Side-chain swaps in a minibinder against MOB kinase activator 3A

The target is human MOB kinase activator 3A: MSNPFLKQVFNKDKTFRPKRKFEPGTQRFELHKKAQASLNAGLDLRLAVQLPPGEDLNDWVAVHVVDFFNRVNLIYGTISDGCTEQSCPVMSGGPKYEYRWQDEHKFRKPTALSAPRYMDLLMDWIEAQINNEDLFPTNVGTPFPKNFLQTVRKILSRLFRVFVHVYIHHFDRIAQMGSEAHVNTCYKHFYYFVKEFGLIDTKELEPLKEMTARMCH

The starting binder has 68 residues: MSYEVYDNIVDIDARSLDEALEAYRRIMRSQGIDELKLLAVKRVRNWSYFLFIDPDGDVHILFFRRIQ

The predicted pose of the binder on its target:
Amino acid sequence: MSNPFLKQVFNKDKTFRPKRKFEPGTQRFELHKKAQASLNAGLDLRLAVQLPPGEDLNDWVAVHVVDFFNRVNLIYGTISDGCTEQSCPVMSGGPKYEYRWQDEHKFRKPTALSAPRYMDLLMDWIEAQINNEDLFPTNVGTPFPKNFLQTVRKILSRLFRVFVHVYIHHFDRIAQMGSEAHVNTCYKHFYYFVKEFGLIDTKELEPLKEMTARMCH
Amino acid sequence: MSYEVYDNIVDIDARSLDEALEAYRRIMRSQGIDELKLLAVKRVRNWSYFLFIDPDGDVHILFFRRIQ
Repeated sequence: MSNPFLKQVFNKDKTFRPKRKFEPGTQRFELHKKAQASLNAGLDLRLAVQLPPGEDLNDWVAVHVVDFFNRVNLIYGTISDGCTEQSCPVMSGGPKYEYRWQDEHKFRKPTALSAPRYMDLLMDWIEAQINNEDLFPTNVGTPFPKNFLQTVRKILSRLFRVFVHVYIHHFDRIAQMGSEAHVNTCYKHFYYFVKEFGLIDTKELEPLKEMTARMCH
Repeated sequence: MSYEVYDNIVDIDARSLDEALEAYRRIMRSQGIDELKLLAVKRVRNWSYFLFIDPDGDVHILFFRRIQ
């Protein structure tokens, strides 16, 4: 496995879509080493997801939704050059699962889209939710809306589909870039978090059930 | 008031968010991580979230909370 072949450069633009070009001998971004080192340093993700004593559940959930959005967006960005209209003409999770996009605007009925189009719409939609002060309040004195956890469940269910697509259709690219440990750590963190708080229906987790059982004991 | 870093590396007791971030950068520099590039920031009530990437391409995830 070779970290010099990481083909994308991360930057602070509002999207976390790493640049593709990465030359040997230049500065490189190597996602897998830090994630692997954190796991080896004794990070217990089951403990890390637990609500800290005295903290508000919605606060804890909100900040983790932001974290998972940014990390999943970063992960997809590292392999997005291999996720094209040609390679992935329909957003899917293997031969059994097709994911259709629905929103309250252009796609009011569930619509089959290519994976790259689906991902663009998904990330824009989540970012809009996170930046909506009515849903994710910045100020301490502002309460979360009553339907906050319902919105969170929708966000996390849709983020899970990104993991499904990446693992099933782009695993060879992840391995080629040396990013397996980083992606696996992110997915384990996500899985333990959604299980701790019951934020995704078990049937929706089915596409990765066997992988999850091997990875998360 | 103090802040905790939620990235299994360190606990930081600081009087302000800026002080906590500077302390984290100093700790990282002492470990040979010379720069942290900011990728995302979000405040959620009592929490502040930061995502950095370092020159090696590793990500740093910080959850700061105010400790009264």

All structures and binding effects here are predicted from modelled interfaces, not measured.

Judged against the starting design, which is the first reference, asparagine 8 to leucine confers essentially no change in predicted binding. In a binder loop, Asn8 only grazes target Leu43, whereas leucine rests against target Leu39. The binder shifts and its Tyr3 meets target His32 and Lys33, to no evident advantage.

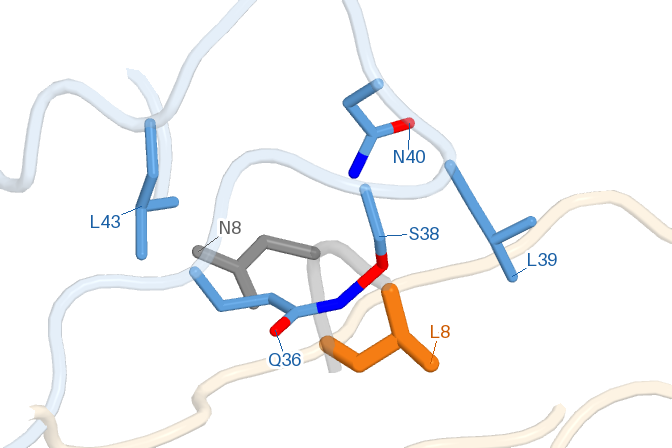
Asparagine 8 (gray) to leucine (orange), with target residues including Leu39 and Leu43 in blue. Dashes in these pictures mark polar contacts in a single prediction; some don't hold up in repeat predictions, and the text doesn't count them.

Binding is evaluated for aspartate 7 to glycine with aspartate 18 to glutamate, a pair predicted to hurt it greatly. Neither aspartate has a steady partner on the target. Glu18, in the first helix, hydrogen-bonds to target Asn3, but the binder shifts: its Arg45 loses packing against target Pro137 and Val140, and its Trp47 leaves target Asp59. These losses probably outweigh the new bond.

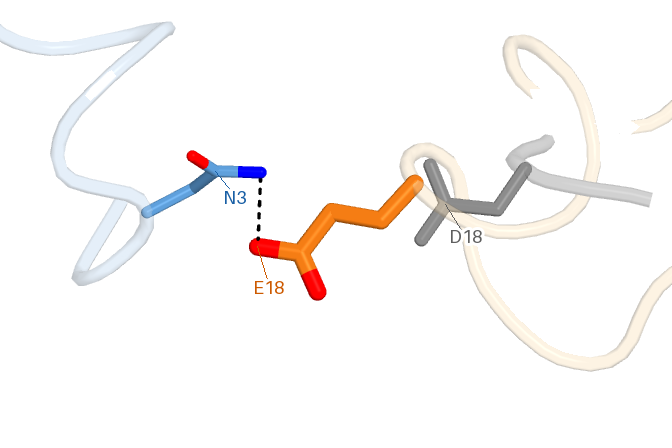
Aspartate 18 to glutamate, with target Asn3.

For isoleucine 33 to tyrosine, the model expects binding to fall sharply. This loop isoleucine makes no lasting contact with the target, and the mutant cannot be placed reliably, so contacts do not explain the loss.

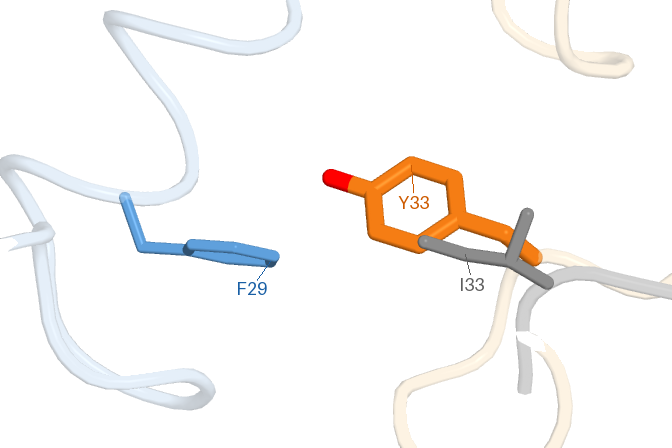
Isoleucine 33 to tyrosine near target Phe29, with the old binder overlaid on the new pose.

Against the reference, aspartate 13 to tyrosine with aspartate 18 to glutamate confers greatly diminished predicted binding. Neither Asp13, on the second strand, nor Asp18 holds the target, and the mutant finds no convincing placement. Both mutants carrying Glu18 fare badly, which casts suspicion on it without isolating it.

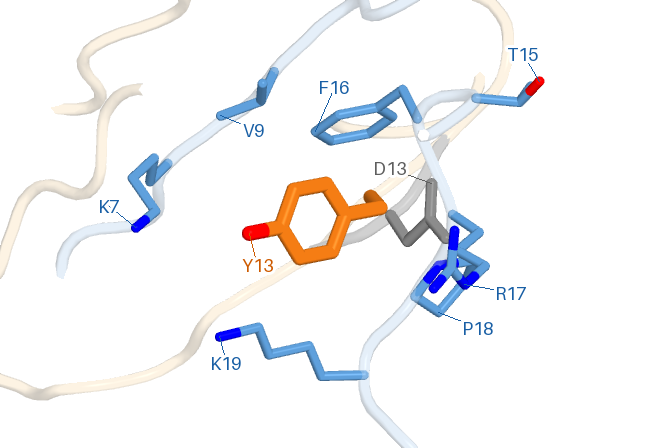
Aspartate 13 to tyrosine, overlaid on the new pose near target Phe16, Arg17 and Pro18.

Evaluated next, lysine 37 to histidine probably hurts binding in the model. Lys37, on the third strand, has no regular partner, while histidine lies against target Val9 and hydrogen-bonds to its backbone. The binder sits differently, however, so this local gain may come with a poorer overall fit.

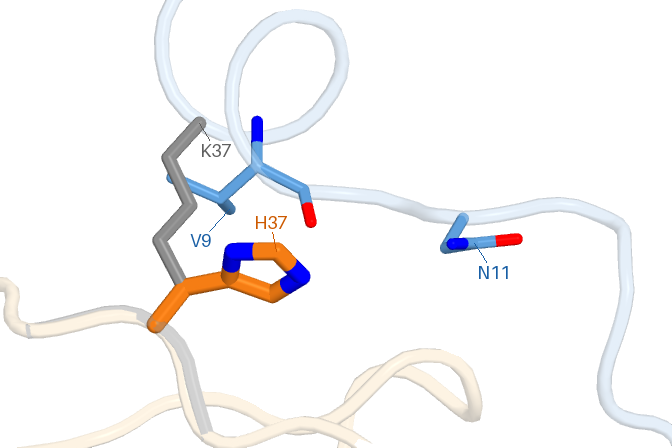
Lysine 37 to histidine, overlaid on the new pose beside target Val9 and Asn11.

For aspartate 56 to tyrosine, the model expects binding to hold. The loop aspartate only brushes target Glu30. Tyrosine lies against target Phe16, Arg17 and Pro18, and its backbone bonds to Thr15. The accompanying shift separates binder Leu39 from target Leu74 and breaks the salt bridge from binder Arg65 to target Glu55, so gains and losses plausibly cancel.

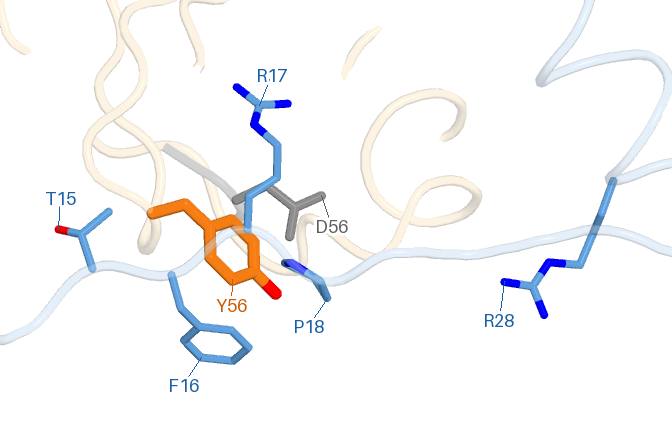
Aspartate 56 to tyrosine, with target Thr15, Phe16, Arg17 and Pro18.

Judged against the reference, still the starting design, aspartate 7 to glycine with lysine 37 to tyrosine confers improved predicted binding. Where lysine had no steady contact, Tyr37 hydrogen-bonds to target Gln27 and packs against it and Leu31, a mixed surface suited to a ring bearing a hydroxyl. Gly7, in a loop, only skims the target, and binder Ile61 gains target Leu39. Neither swap can take sole credit, and both pass into the new reference.

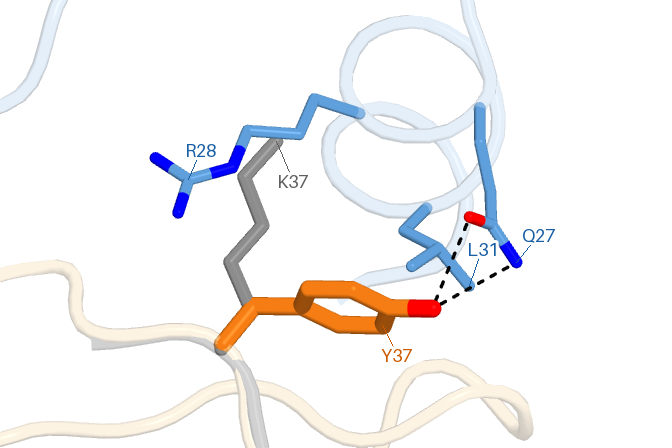
Lysine 37 to tyrosine, overlaid on the new pose with target Gln27, Arg28 and Leu31.

Binding is evaluated for arginine 43 to glutamine with arginine 45 to lysine, which together are predicted to hurt it. On the third strand, Gln43 keeps target Thr138 but loses Phe10. In the following loop, Lys45 retains the packing of arginine but lacks its salt bridge to target Asp59 and its bond to the Val140 backbone. Lysine may lack the necessary reach, though the second swap and an altered pose cloud that inference.

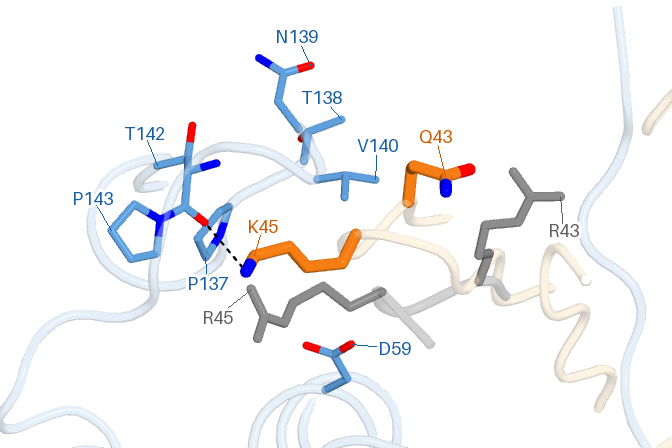
Arginine 43 to glutamine and arginine 45 to lysine, with target Asp59, Pro137, Thr138 and Val140.

For arginine 45 to alanine, the model expects binding to fall. Backbone hydrogen bonds to target Pro137 and Thr138 survive, but a methyl group cannot replace the salt bridge to Asp59, the bonds to the Val140 and Thr142 backbones, or the packing against Pro137, Val140 and Phe144. New contacts from binder Tyr37 and Leu38 apparently fail to compensate.

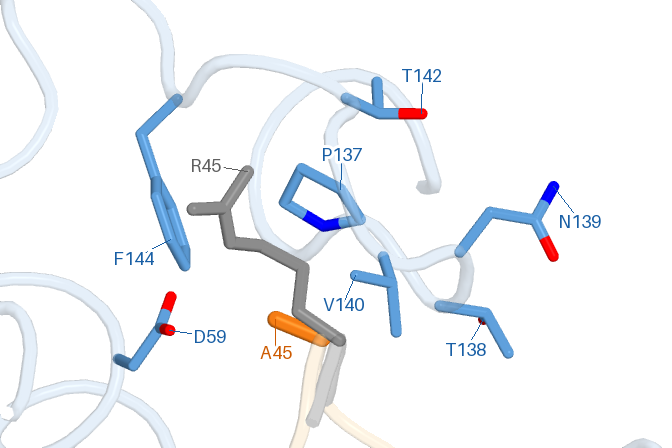
Arginine 45 to alanine, with target Asp59, Pro137, Val140 and Phe144.

Relative to the reference, tryptophan 47 to valine with histidine 60 to threonine confers much weaker predicted binding. Trp47, on the fourth strand, spreads across target Glu55, Asp59, Trp60 and Val63 and hydrogen-bonds to Glu55, while His60, on the fifth, has no steady partner. The mutant has no dependable pose. Loss of the broad indole ring is the likelier cause, although the swaps are not tested separately.

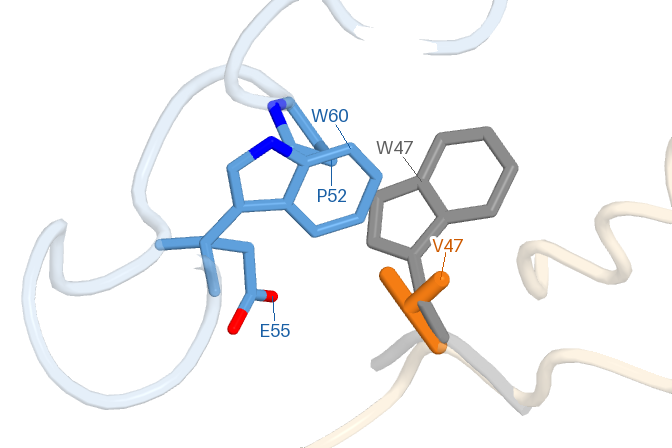
Tryptophan 47 to valine, overlaid on the new pose with target Pro52, Glu55 and Trp60.

Evaluated as a single swap, aspartate 13 to tyrosine neither helps nor hurts modelled binding. Neither side chain engages the target. As the pose shifts, binder Asn8 meets target Leu39 and Leu43, and binder Arg45 gives up its bond to the backbone of target Val140. The reference stays as it is.

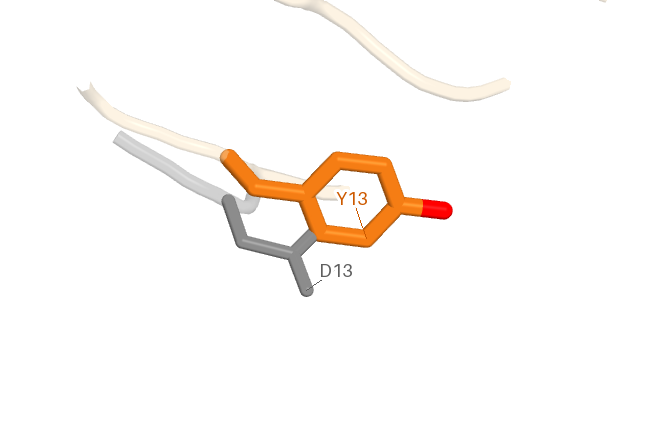
Aspartate 13 to tyrosine, with no target residue near enough to draw.

For valine 59 to leucine, binding is expected to hold. Valine, on the fifth strand, scarcely reaches the target, whereas the longer leucine contacts target Val9, Phe16 and Leu74. These are suitable nonpolar partners, but they come with a different pose and no net benefit, and valine is retained.

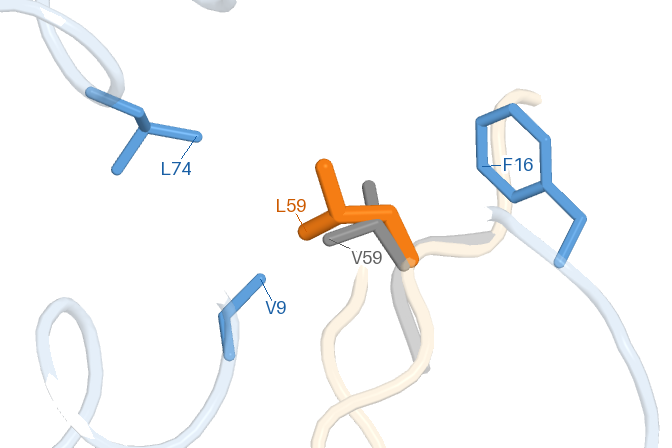
Valine 59 to leucine, overlaid on the new pose with target Val9, Phe16 and Leu74.

Judged against the reference, aspartate 11 to isoleucine confers improved predicted binding. Asp11, on the second strand, has no stable contact, while isoleucine settles against target Trp60, whose ring presumably suits a hydrocarbon better than a carboxylate. The binder shifts, bringing its Tyr6 onto target Leu47 and Ala48 and its Ile9 onto target His189, at the cost of some packing by its Ile61 and Arg65. This mutant becomes the reference.

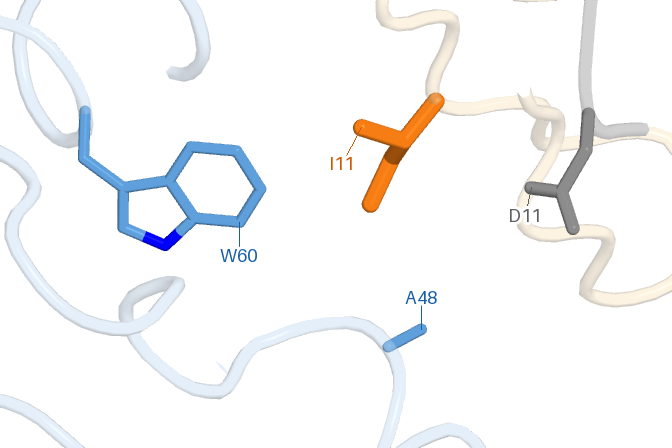
Aspartate 11 to isoleucine, overlaid on the new pose with target Ala48 and Trp60.

For aspartate 13 to tyrosine on this reference, the model expects binding to rise. The aspartate has no steady partner, and tyrosine only grazes target Pro52. Binder Val44 gains target Ala62 and binder Arg65 regains packing against target Glu55, while binder Arg45 loses packing against target Asp59 but keeps the salt bridge. These small changes do not clearly explain the gain. Since the same swap is neutral beside Asp11, its benefit seems to depend on Ile11, nearby on the same strand. Tyr13 is kept.

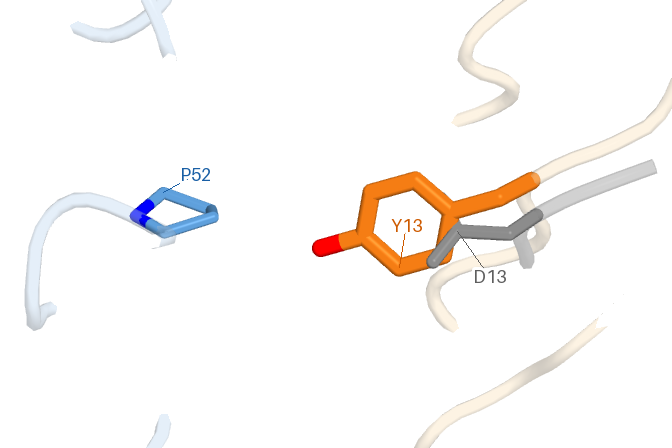
Aspartate 13 to tyrosine, with target Pro52.

The best design thus carries Gly7, Ile11, Tyr13 and Tyr37. Its interface is modelled with confidence, and it is predicted to bind far better than the start.

Its sequence is: MSYEVYGNIVIIYARSLDEALEAYRRIMRSQGIDELYLLAVKRVRNWSYFLFIDPDGDVHILFFRRIQ

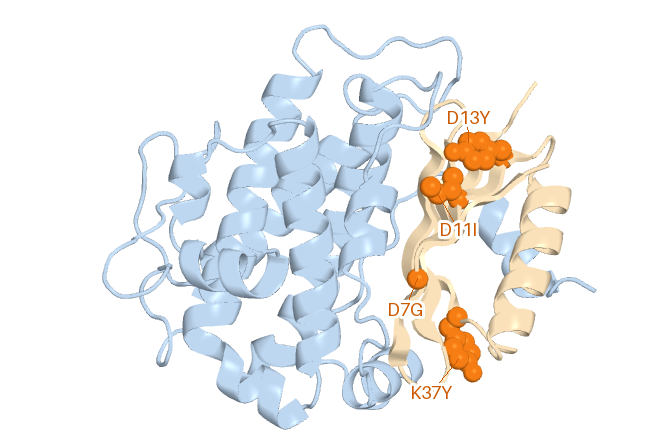
The final complex, with the target pale blue, the binder pale orange and the side chains that differ from the start as orange spheres.

The predictions favor a binder that lays its strands along the target helix running from Asp59 to Arg71. Binder position 45 does best with arginine, which pairs with target Asp56 and Asp59 and grips the loop from Pro137 to Phe144. Position 47 appears to need a large aromatic side chain against target Trp60 and Val63. Binder Lys42, Val44, Tyr49, Ile61 and Phe63 cover more of this helix, and Arg65 pairs with target Glu55, although no swap tests them.

Around this core, the predictions favor nonpolar isoleucine at binder position 11, tyrosine at 13 once that isoleucine is present, and Gly7 together with Tyr37. None is a main contact in the final model, so they may act through how the binder sits. The predictions argue against shortening Arg45 or Trp47, placing tyrosine at 33 and, less certainly, placing glutamate at 18 or histidine at 37. They also caution against judging a swap by its new contacts alone, since a binder that moves to make them can lose others.